Side-chain edits in a nanobody directed at a response regulator receiver protein

The surface covered by the binder comprised a loop rich in alanine and aspartate with an exposed phenylalanine, the strand following it, and parts of nearby helices and loops bearing several arginines. It belonged to a response regulator receiver protein from Candidatus Halobonum tyrrellensis, and the binder was a nanobody (VHH). All structures were predicted, and every verdict on binding was computed from their interfaces rather than measured.

Target sequence: MLIVDDDPGVRDLHAAFLDPDYRVVTADTGDRALDLFDATVDVVLLDRQLGRSTGREVLDRIRDRGFDCRVAMVSALPFDADVADAPIDDYLTKPVSREQLAGTVDRLLARDGRGRRRTGRSDPSAR

Starting nanobody: DVQLVESGGGLVQPGGSLRLSCAASESLSGLGIMAWYRQGPGEQRELVAVITSFGQTAYADSVKGRFTISRDNAKNMVYLLMSNLRPEDTAVYYCNRRRRDPWGQGTQVTVSS

The two are predicted to dock like this:
């Protein structure tokens, strides 16, 4: 999964909430997030405000590339009309507890029907 | 693969009220963001109301103040309470997880003067 947040403290905290149970990659900018993003990313936790860009811009570029990953926005801003039409799967308002974040990720992965992926011995894309 | 089943539609007179229900067909852990859509005759499907897992809501301007979306996370149920119904509210109403699910059959609401 991918965490996109320009605040290093928030990024590290959210990664720590998830790391024992999930493979987590982090990005501090929208451009870095798009560089790291590929079809193997099942869930994105996306800050709405990313310094020079917005989470909405990152989201729109992901969807324009045809990717159907699960996206939850995680933001200090309240849910409002500006994001009501956005193609997101959920919205969390900061500060976010471990239970809220992990619970949201679990629900999003369960709805995918595949979970994150078959990461064990059953589907290595070995060379 | 969750199937969402809409119910509670019917024929009402202008000014009337209805409560729509949306149920998941499978017993899965909680649903994320949920929405009600509607499609009138010859129209495109439009967003009516949205609710997040944590109860935050947003509404289309055409229904604000008349419709209320709510959810019961323990039962994976979403509701749309429609009040002061108007003929232009006539449509098939659908619930969906913001484009994640196949569209169900919907539930017909007809507001007839």
């Amino acid at each position: 999964m991918l965490i996109v947040d320009d605040d290093p403290g928030v990024r590290d905290l959210h990664a720590a909430f998830l790391d024992p149970d999930y493979r987590v990659v982090t990005a501090d900018t929208g451009d870095r997030a798009l560089d790291l993003f590929d079809a193997t990313v099942d869930v994105v936790l996306l800050d709405r405000q990313l310094g020079r860009s917005t989470g909405r811009e990152v989201l729109d570029r992901i969807r324009d590339r045809g990717f159907d990953c699960r996206v939850a926005m995680v933001s200090a801003l309240p849910f409002d009309a500006d994001v009501a039409d956005a193609p997101i799967d959920d919205y969390l308002t900061k500060p976010v507890s471990r239970e809220q974040l992990a619970g949201t990720v679990d629900r999003l992965l369960a709805r995918d029907g595949r979970g994150r992926r078959r990461t064990g011995r059953s589907d290595p894309s070995a060379r | 693969d969750v199937q969402l089943v809409e119910s509670g539609g019917g024929l009402v007179q202008p000014g009337g009220s209805l409560r729509l229900s949306c149920a998941a067909s499978e017993s899965l852990s909680g649903l994320g963001i949920m929405a009600w859509y509607r499609q009138g005759p010859g129209e495109q499907r439009e967003l009516v109301a949205v609710i997040t897992s944590f109860g935050q809501t947003a509404y289309a301007d055409s229904v604000k103040g008349r419709f209320t979306i709510s959810r019961d996370n323990a039962k994976n149920m979403v509701y749309l309470l429609m009040s002061n119904l108007r003929p232009e509210d006539t449509a098939v109403y659908y619930c969906n997880r913001r484009r994640r699910d196949p569209w169900g059959q919907g539930t017909q609401v007809t507001v007839s003067s």

Residues are numbered sequentially along each chain, not by an antibody scheme. Every edit was made in the nanobody, and each mutant was built from and compared with the incumbent, the best design up to that point.

(1) Arg98→Ile + Arg100→Lys was predicted to impair binding severely. In the starting CDR3, Arg98 hydrogen-bonded to the target backbone from Ala84 to Ala86, while Arg100 formed salt bridges with the target's Asp68 and Asp89. Isoleucine has no side-chain donor and lysine has fewer than arginine, but the mutant could not be placed reliably, so neither edit could be singled out.

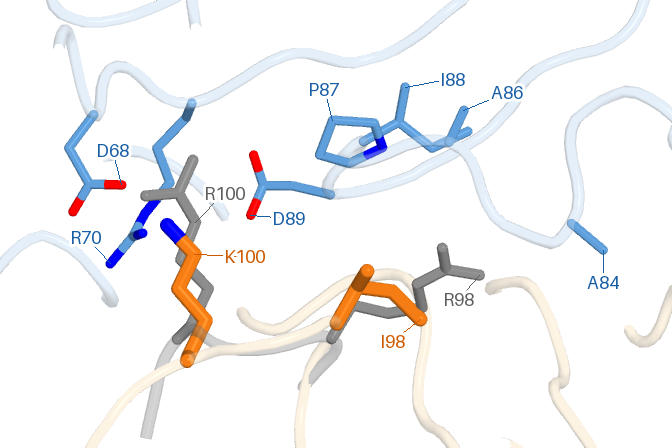
Arg98→Ile + Arg100→Lys overlaid on the earlier pose near target Asp68, Ala84 and Asp89, with old side chains in gray, new ones in orange and target residues in blue. In every panel, a dashed line is a polar contact in that particular model; only those that persist from model to model count as bonds in the text.

(2) For Thr57→Phe + Arg98→Tyr, the predicted effect was strongly negative. Thr57, in CDR2, had only grazed the target's Phe79, whereas Arg98 had lain against its Asp85. Bulky rings may have fitted these sites poorly, although no dependable pose emerged to show it.

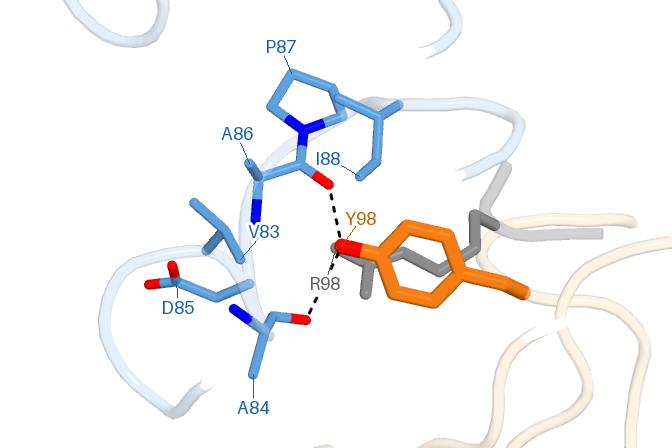
Arg98→Tyr beside the target loop from Val83 to Ile88.

(3) Gly30→Gln + Ile33→Val, both in CDR1, gave a predicted loss. Gly30 had scarcely reached the target's Arg107, but Ile33 had packed against its Phe79, Ile88 and Asp89. The shorter valine might have underfilled that largely hydrophobic site; the mutant's position was too uncertain to tell.

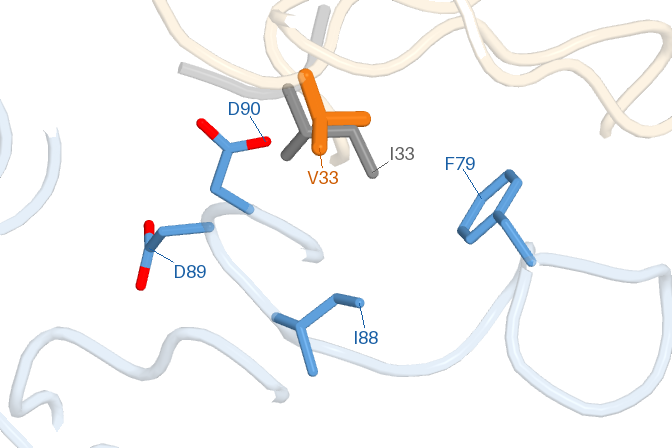
Ile33→Val with target Phe79, Ile88, Asp89 and Asp90.

(4) Leu31→Ala + Gly32→Tyr was predicted to impair binding. Both CDR1 residues had been marginal, Leu31 near the target's Arg107 and Gly32 near its Asp89 and Asp90. With no trustworthy model of the mutant complex, the contacts did not explain the result, though replacing a glycine can restrict a loop's shape.

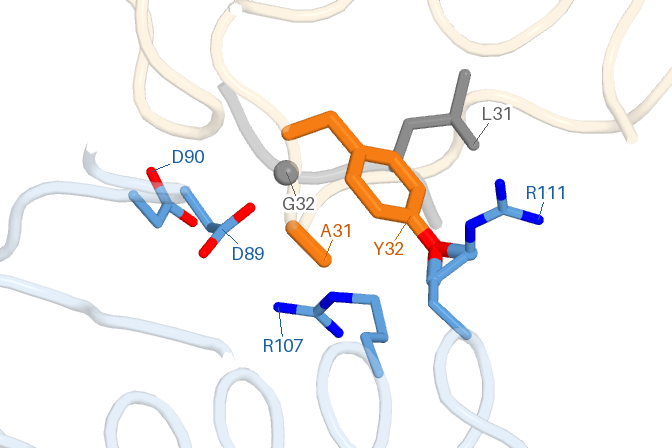
Leu31→Ala + Gly32→Tyr near target Asp89, Asp90, Arg107 and Arg111.

(5) The predicted effect of Ser53→Asp + Phe54→Leu was negative. In CDR2, Ser53 had hydrogen-bonded to the target's Asp90 through both backbone and side chain, and Phe54 had rested on its Leu92 and Gln100. The pose was unresolved, but a carboxylate facing Asp90 and a smaller hydrophobic group were both plausible liabilities.

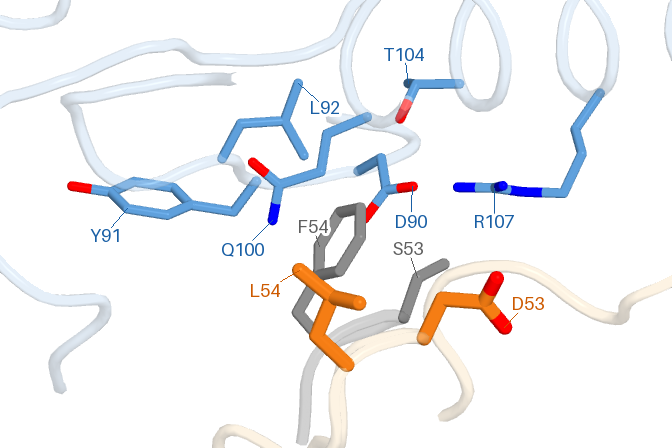
Ser53→Asp + Phe54→Leu with target Asp90, Leu92, Gln100 and Arg107.

(6) Gly32→Asn + Ile33→Val produced a large predicted loss, again without a reliable pose. Ile33 had made a backbone-to-backbone hydrogen bond with the target's Asp89, which a side chain on neighbouring residue 32 might have disturbed. Both mutants lacking Gly32 had fared poorly, as had both carrying Val33, but neither change was tested alone.

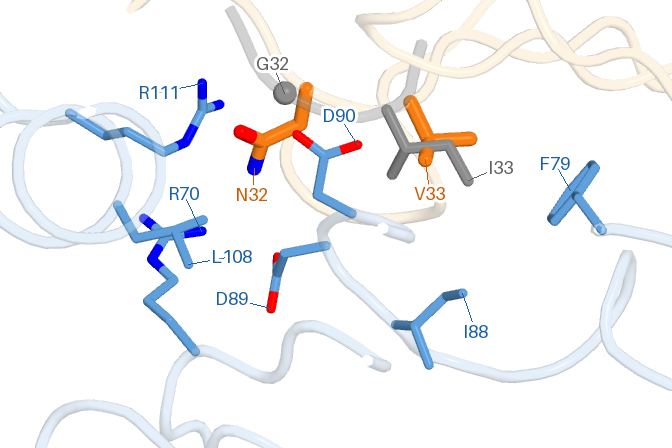
Gly32→Asn + Ile33→Val with target Phe79, Ile88, Asp89 and Asp90.

(7) Ile33→Leu + Ala58→Glu was predicted to improve binding, and the mutant became the incumbent. Leu33 retained the packing on the target's Phe79 and Ile88 and the backbone bond to Asp89, though it no longer packed on that aspartate. In CDR2, Ala58 had reached only Phe79, whereas Glu58 also lay against the target's Asp80, Ala81 and Ala84. This wider coverage may have helped despite the nearby acid, but the two contributions could not be separated.

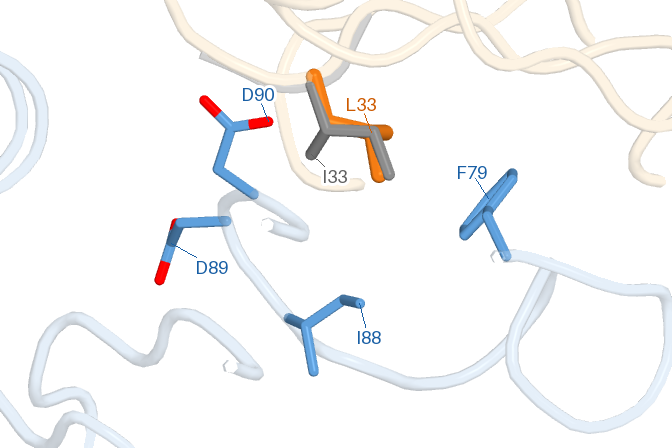
Ile33→Leu among target Phe79, Ile88, Asp89 and Asp90.

(8) Ser53→Asn alone brought a predicted loss. Asparagine kept the backbone hydrogen bond to the target's Asp90 but not the side-chain one, and the binder's Phe54 lost its packing on Gln100. A short hydroxyl apparently met the carboxylate better than a longer amide did.

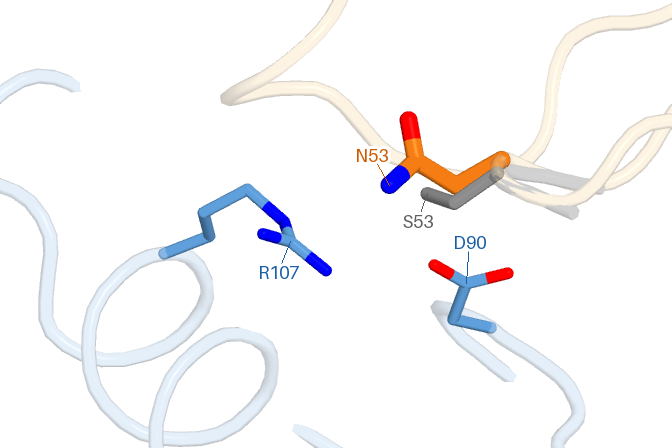
Ser53→Asn with target Asp90 and Arg107.

(9) With Gly30→Ser + Arg97→Glu the predicted effect was positive, and both edits were carried forward. Arg97, in CDR3, had sat close to the like-charged target residue Arg111; Glu97 formed a salt bridge with it instead. Ser30 stayed peripheral, so charge reversal was the likelier cause, though it was not isolated. The binder's Arg99 also gained a salt bridge with Asp85, while Gln56 and Arg100 lost hydrogen bonds to the target backbone.

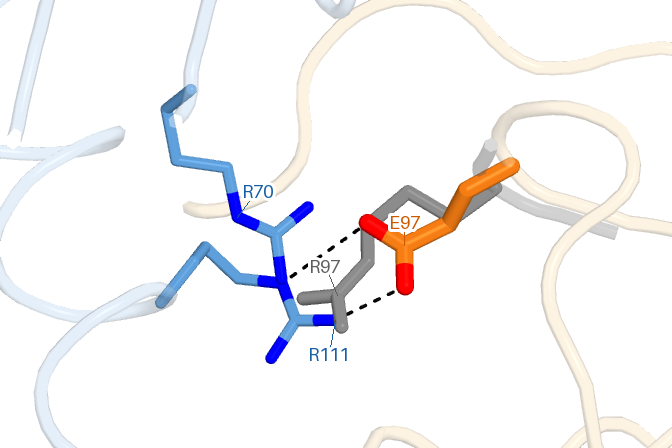
Arg97→Glu with target Arg70 and Arg111.

(10) Glu26→Met + Arg98→Lys left predicted binding about the same, and the incumbent stood. Residue 26, in CDR1, exchanged a salt bridge with the target's Arg114 for packing on Arg111. In the incumbent, Arg98 had shifted to contact the target's Pro87 and Ile88 and pair with Asp89, close to the positive Arg63. Lys98 bonded instead to the backbone of Ala84 and Ala86, so losing the salt bridge may have been offset by escaping the repulsion.

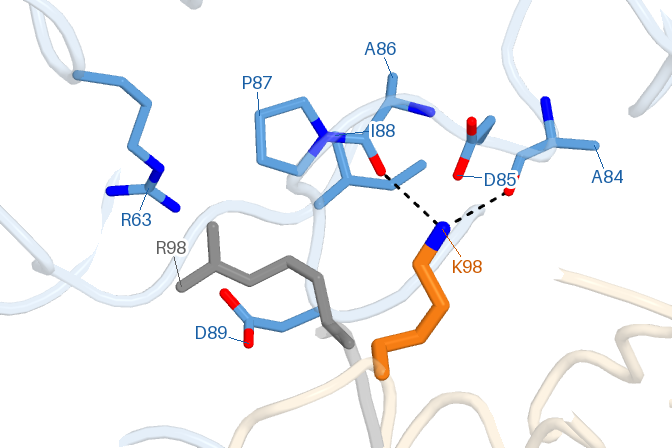
Arg98→Lys with target Arg63 and the loop from Ala84 to Asp89.

(11) Ser53→Asn, made this time in the incumbent carrying Glu97, was predicted to impair binding. The side-chain hydrogen bond to the target's Asp90 again disappeared. New packing on the target's Arg107, and a recovered bond from the binder's Gln56 to the backbone of Tyr91, apparently did not compensate.

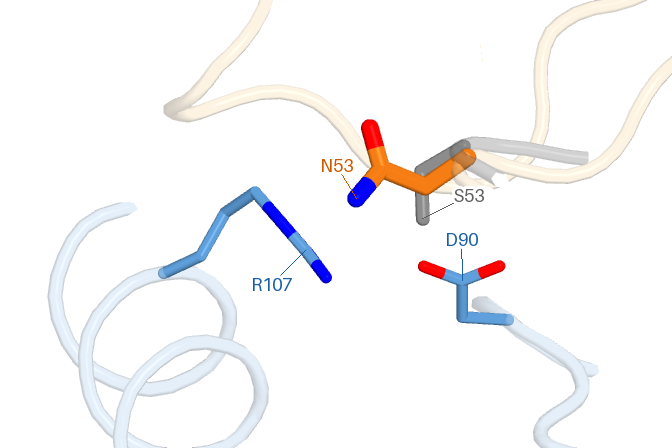
Ser53→Asn in the later background, with target Asp90 and Arg107.

(12) The predicted effect of Ser53→His + Thr57→Met was roughly neutral, and neither edit was kept. Histidine also gave up the side-chain bond to the target's Asp90, but it both packed on and hydrogen-bonded to Arg107, which may have repaid the loss. Met57, like threonine before it, merely brushed the target's Phe79.

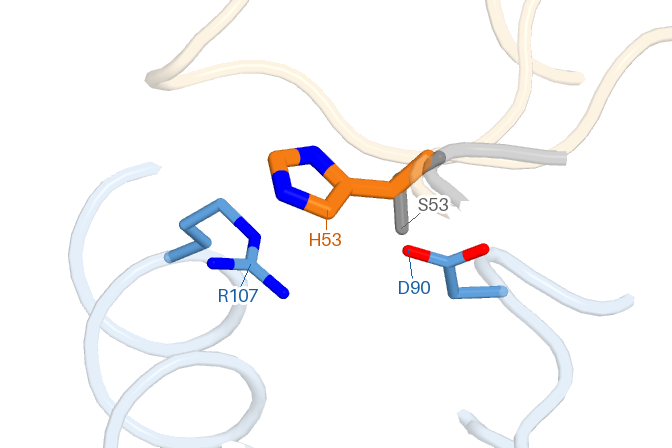
Ser53→His with target Asp90 and Arg107.

(13) Leu33→Pro + Arg98→Asn resulted in a predicted loss. Proline has no backbone NH to donate, and residue 33 lost both its bond to the target's Asp89 and its packing on Phe79 and Ile88, touching Asp90 instead. Ser53 also lost its backbone bond to Asp90. Asn98 replaced the arginine's contacts with a hydrogen bond to the target's Ile88 backbone. Disruption along the strand edge seemed the likelier cause.

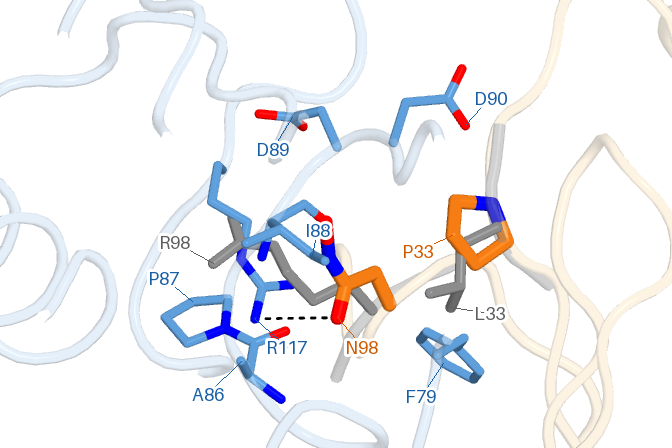
Leu33→Pro + Arg98→Asn with target Phe79, Ile88, Asp89 and Asp90.

(14) Leu31→Gly + Arg99→Gln was predicted to impair binding. Leu31 had by then come to pack on the target's Arg111, whereas glycine offered only a backbone hydrogen bond to Arg107. The neutral Gln99 lost the salt bridge with the target's Asp85 and found no lasting contact. Either change could have been responsible.

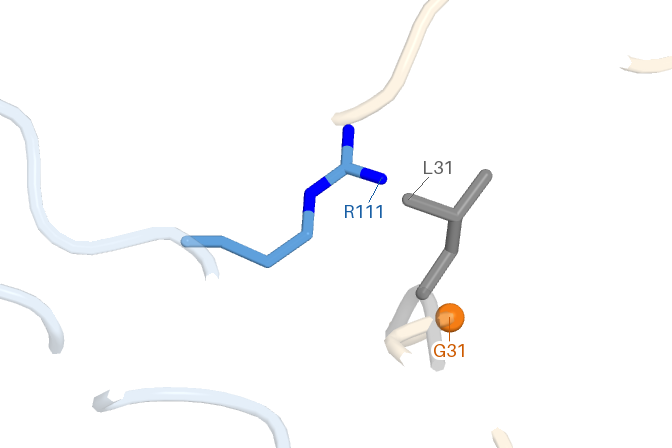
Leu31→Gly beside target Arg111.

(15) For Leu31→Phe + Ser53→Asp the predicted effect was negative. Although larger, Phe31 only skimmed the target's Arg107 and Arg111. Asp53 formed a salt bridge with Arg107, but it traded the side-chain hydrogen bond to the target's Asp90 for a close approach of like charges. That repulsion and the looser packing probably outweighed the new ion pair.

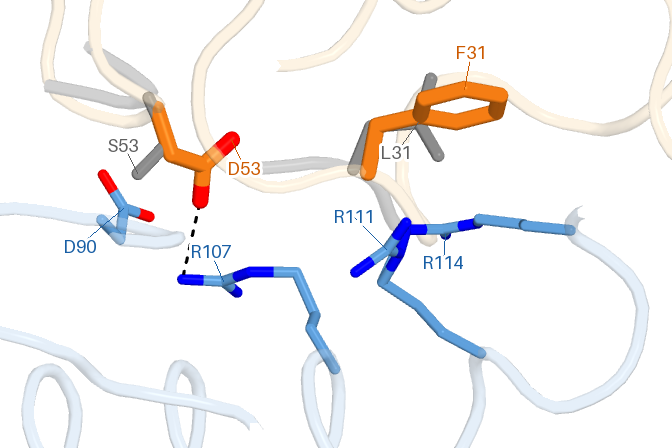
Leu31→Phe + Ser53→Asp with target Asp90, Arg107 and Arg111.

(16) Thr52→Pro + Gln56→Glu was predicted to impair binding markedly. Both CDR2 residues had packed on the target's Phe79, and Pro52 still did. Glu56, however, hardly touched the ring and lost the hydrogen bond to the target's Thr93. Glutamate cannot donate hydrogen bonds as the glutamine amide can, and it added charge to an acidic region; proline may also have strained the loop.

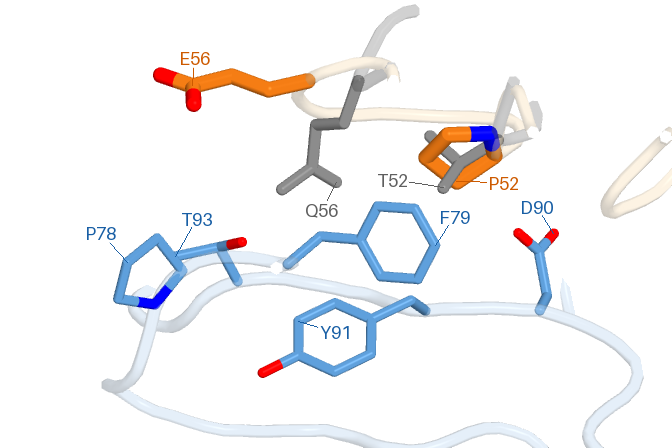
Thr52→Pro + Gln56→Glu with target Phe79, Tyr91 and Thr93.

(17) A predicted loss followed Ser53→Thr + Glu58→Arg. Threonine preserved the serine's hydrogen bonding to the target's Asp90. Arg58 still packed on the target's Phe79, Asp80 and Ala84, but lost Ala81 and formed no salt bridge despite its complementary charge. These modest differences did not clearly account for the outcome.

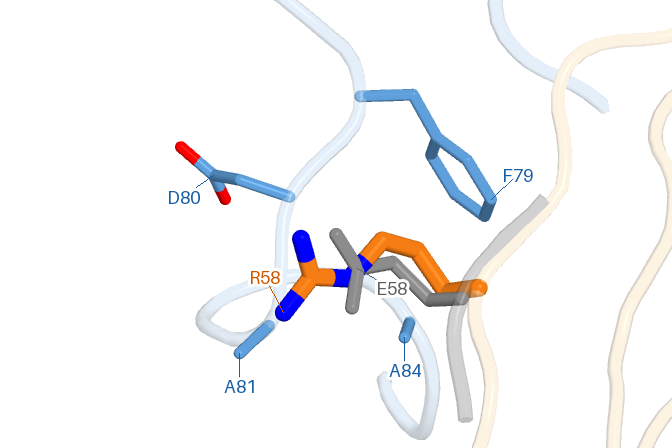
Glu58→Arg with target Phe79, Asp80, Ala81 and Ala84.

(18) Arg98→Ala alone yielded a predicted gain and became the incumbent. Alanine simply packed on the target's Asp89, giving up the salt bridge and the contacts with Pro87 and Ile88, but also ending the repulsion from Arg63. The binder's Arg100 regained hydrogen bonds to the backbone of Asp68 and Cys69, and Gln56 to that of Tyr91, although Arg99 lost its salt bridge with Asp85. A very small residue may have let its neighbours settle more favorably. The earlier replacements here had all been larger and accompanied by another edit.

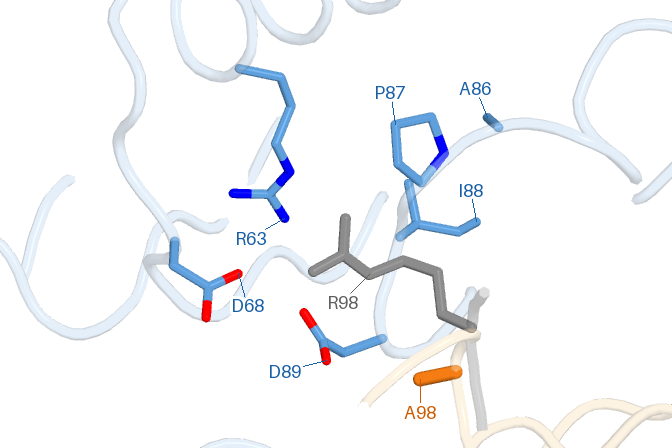
Arg98→Ala with target Arg63, Pro87, Ile88 and Asp89.

The best design overall therefore carried Gly30→Ser + Ile33→Leu + Ala58→Glu + Arg97→Glu + Arg98→Ala. It showed a large predicted gain over the starting nanobody, and its interface was modelled with confidence.

Final nanobody: DVQLVESGGGLVQPGGSLRLSCAASESLSSLGLMAWYRQGPGEQRELVAVITSFGQTEYADSVKGRFTISRDNAKNMVYLLMSNLRPEDTAVYYCNEARRDPWGQGTQVTVSS

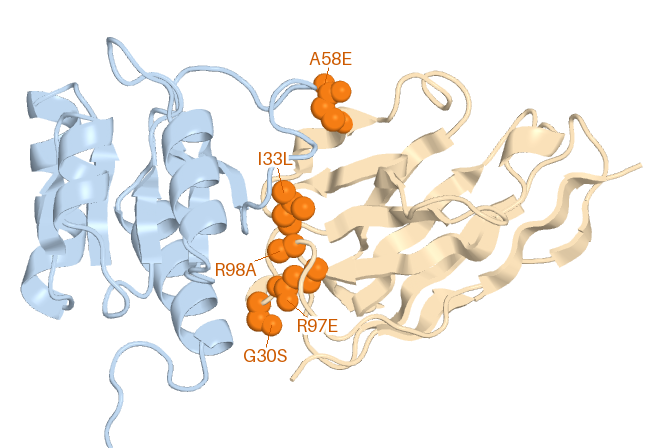
The final complex, with the target in pale blue, the binder in pale orange and side chains differing from the start as orange spheres.

The predictions favored a binder that enclosed the target's Phe79, using Leu33, Val50, Thr52, Gln56 and Glu58, while framework Leu47 covered the target's Ala84 and Asp85. Along the adjoining strand, they favored an aliphatic residue 33 able to make the backbone bond to Asp89, a small hydroxyl at 53 for Asp90, an aromatic ring at 54 over Leu92, and a neutral amide at 56 for Tyr91 and Thr93. Charge was best matched locally, with the binder's Glu26 and Glu97 facing Arg111, Arg99 lying on Asp85, Arg100 pairing with Asp89, and a small, uncharged side chain at 98.

The same predictions argued against asparagine at 53 and, less directly, against like charges facing the target's Asp90 or Arg111. They also disfavored replacing Leu31 or Gly32, valine or proline at 33, proline at 52, glutamate at 56, arginine at 58 and bulky hydrophobic residues at 98, although these were tested only in combination with other edits.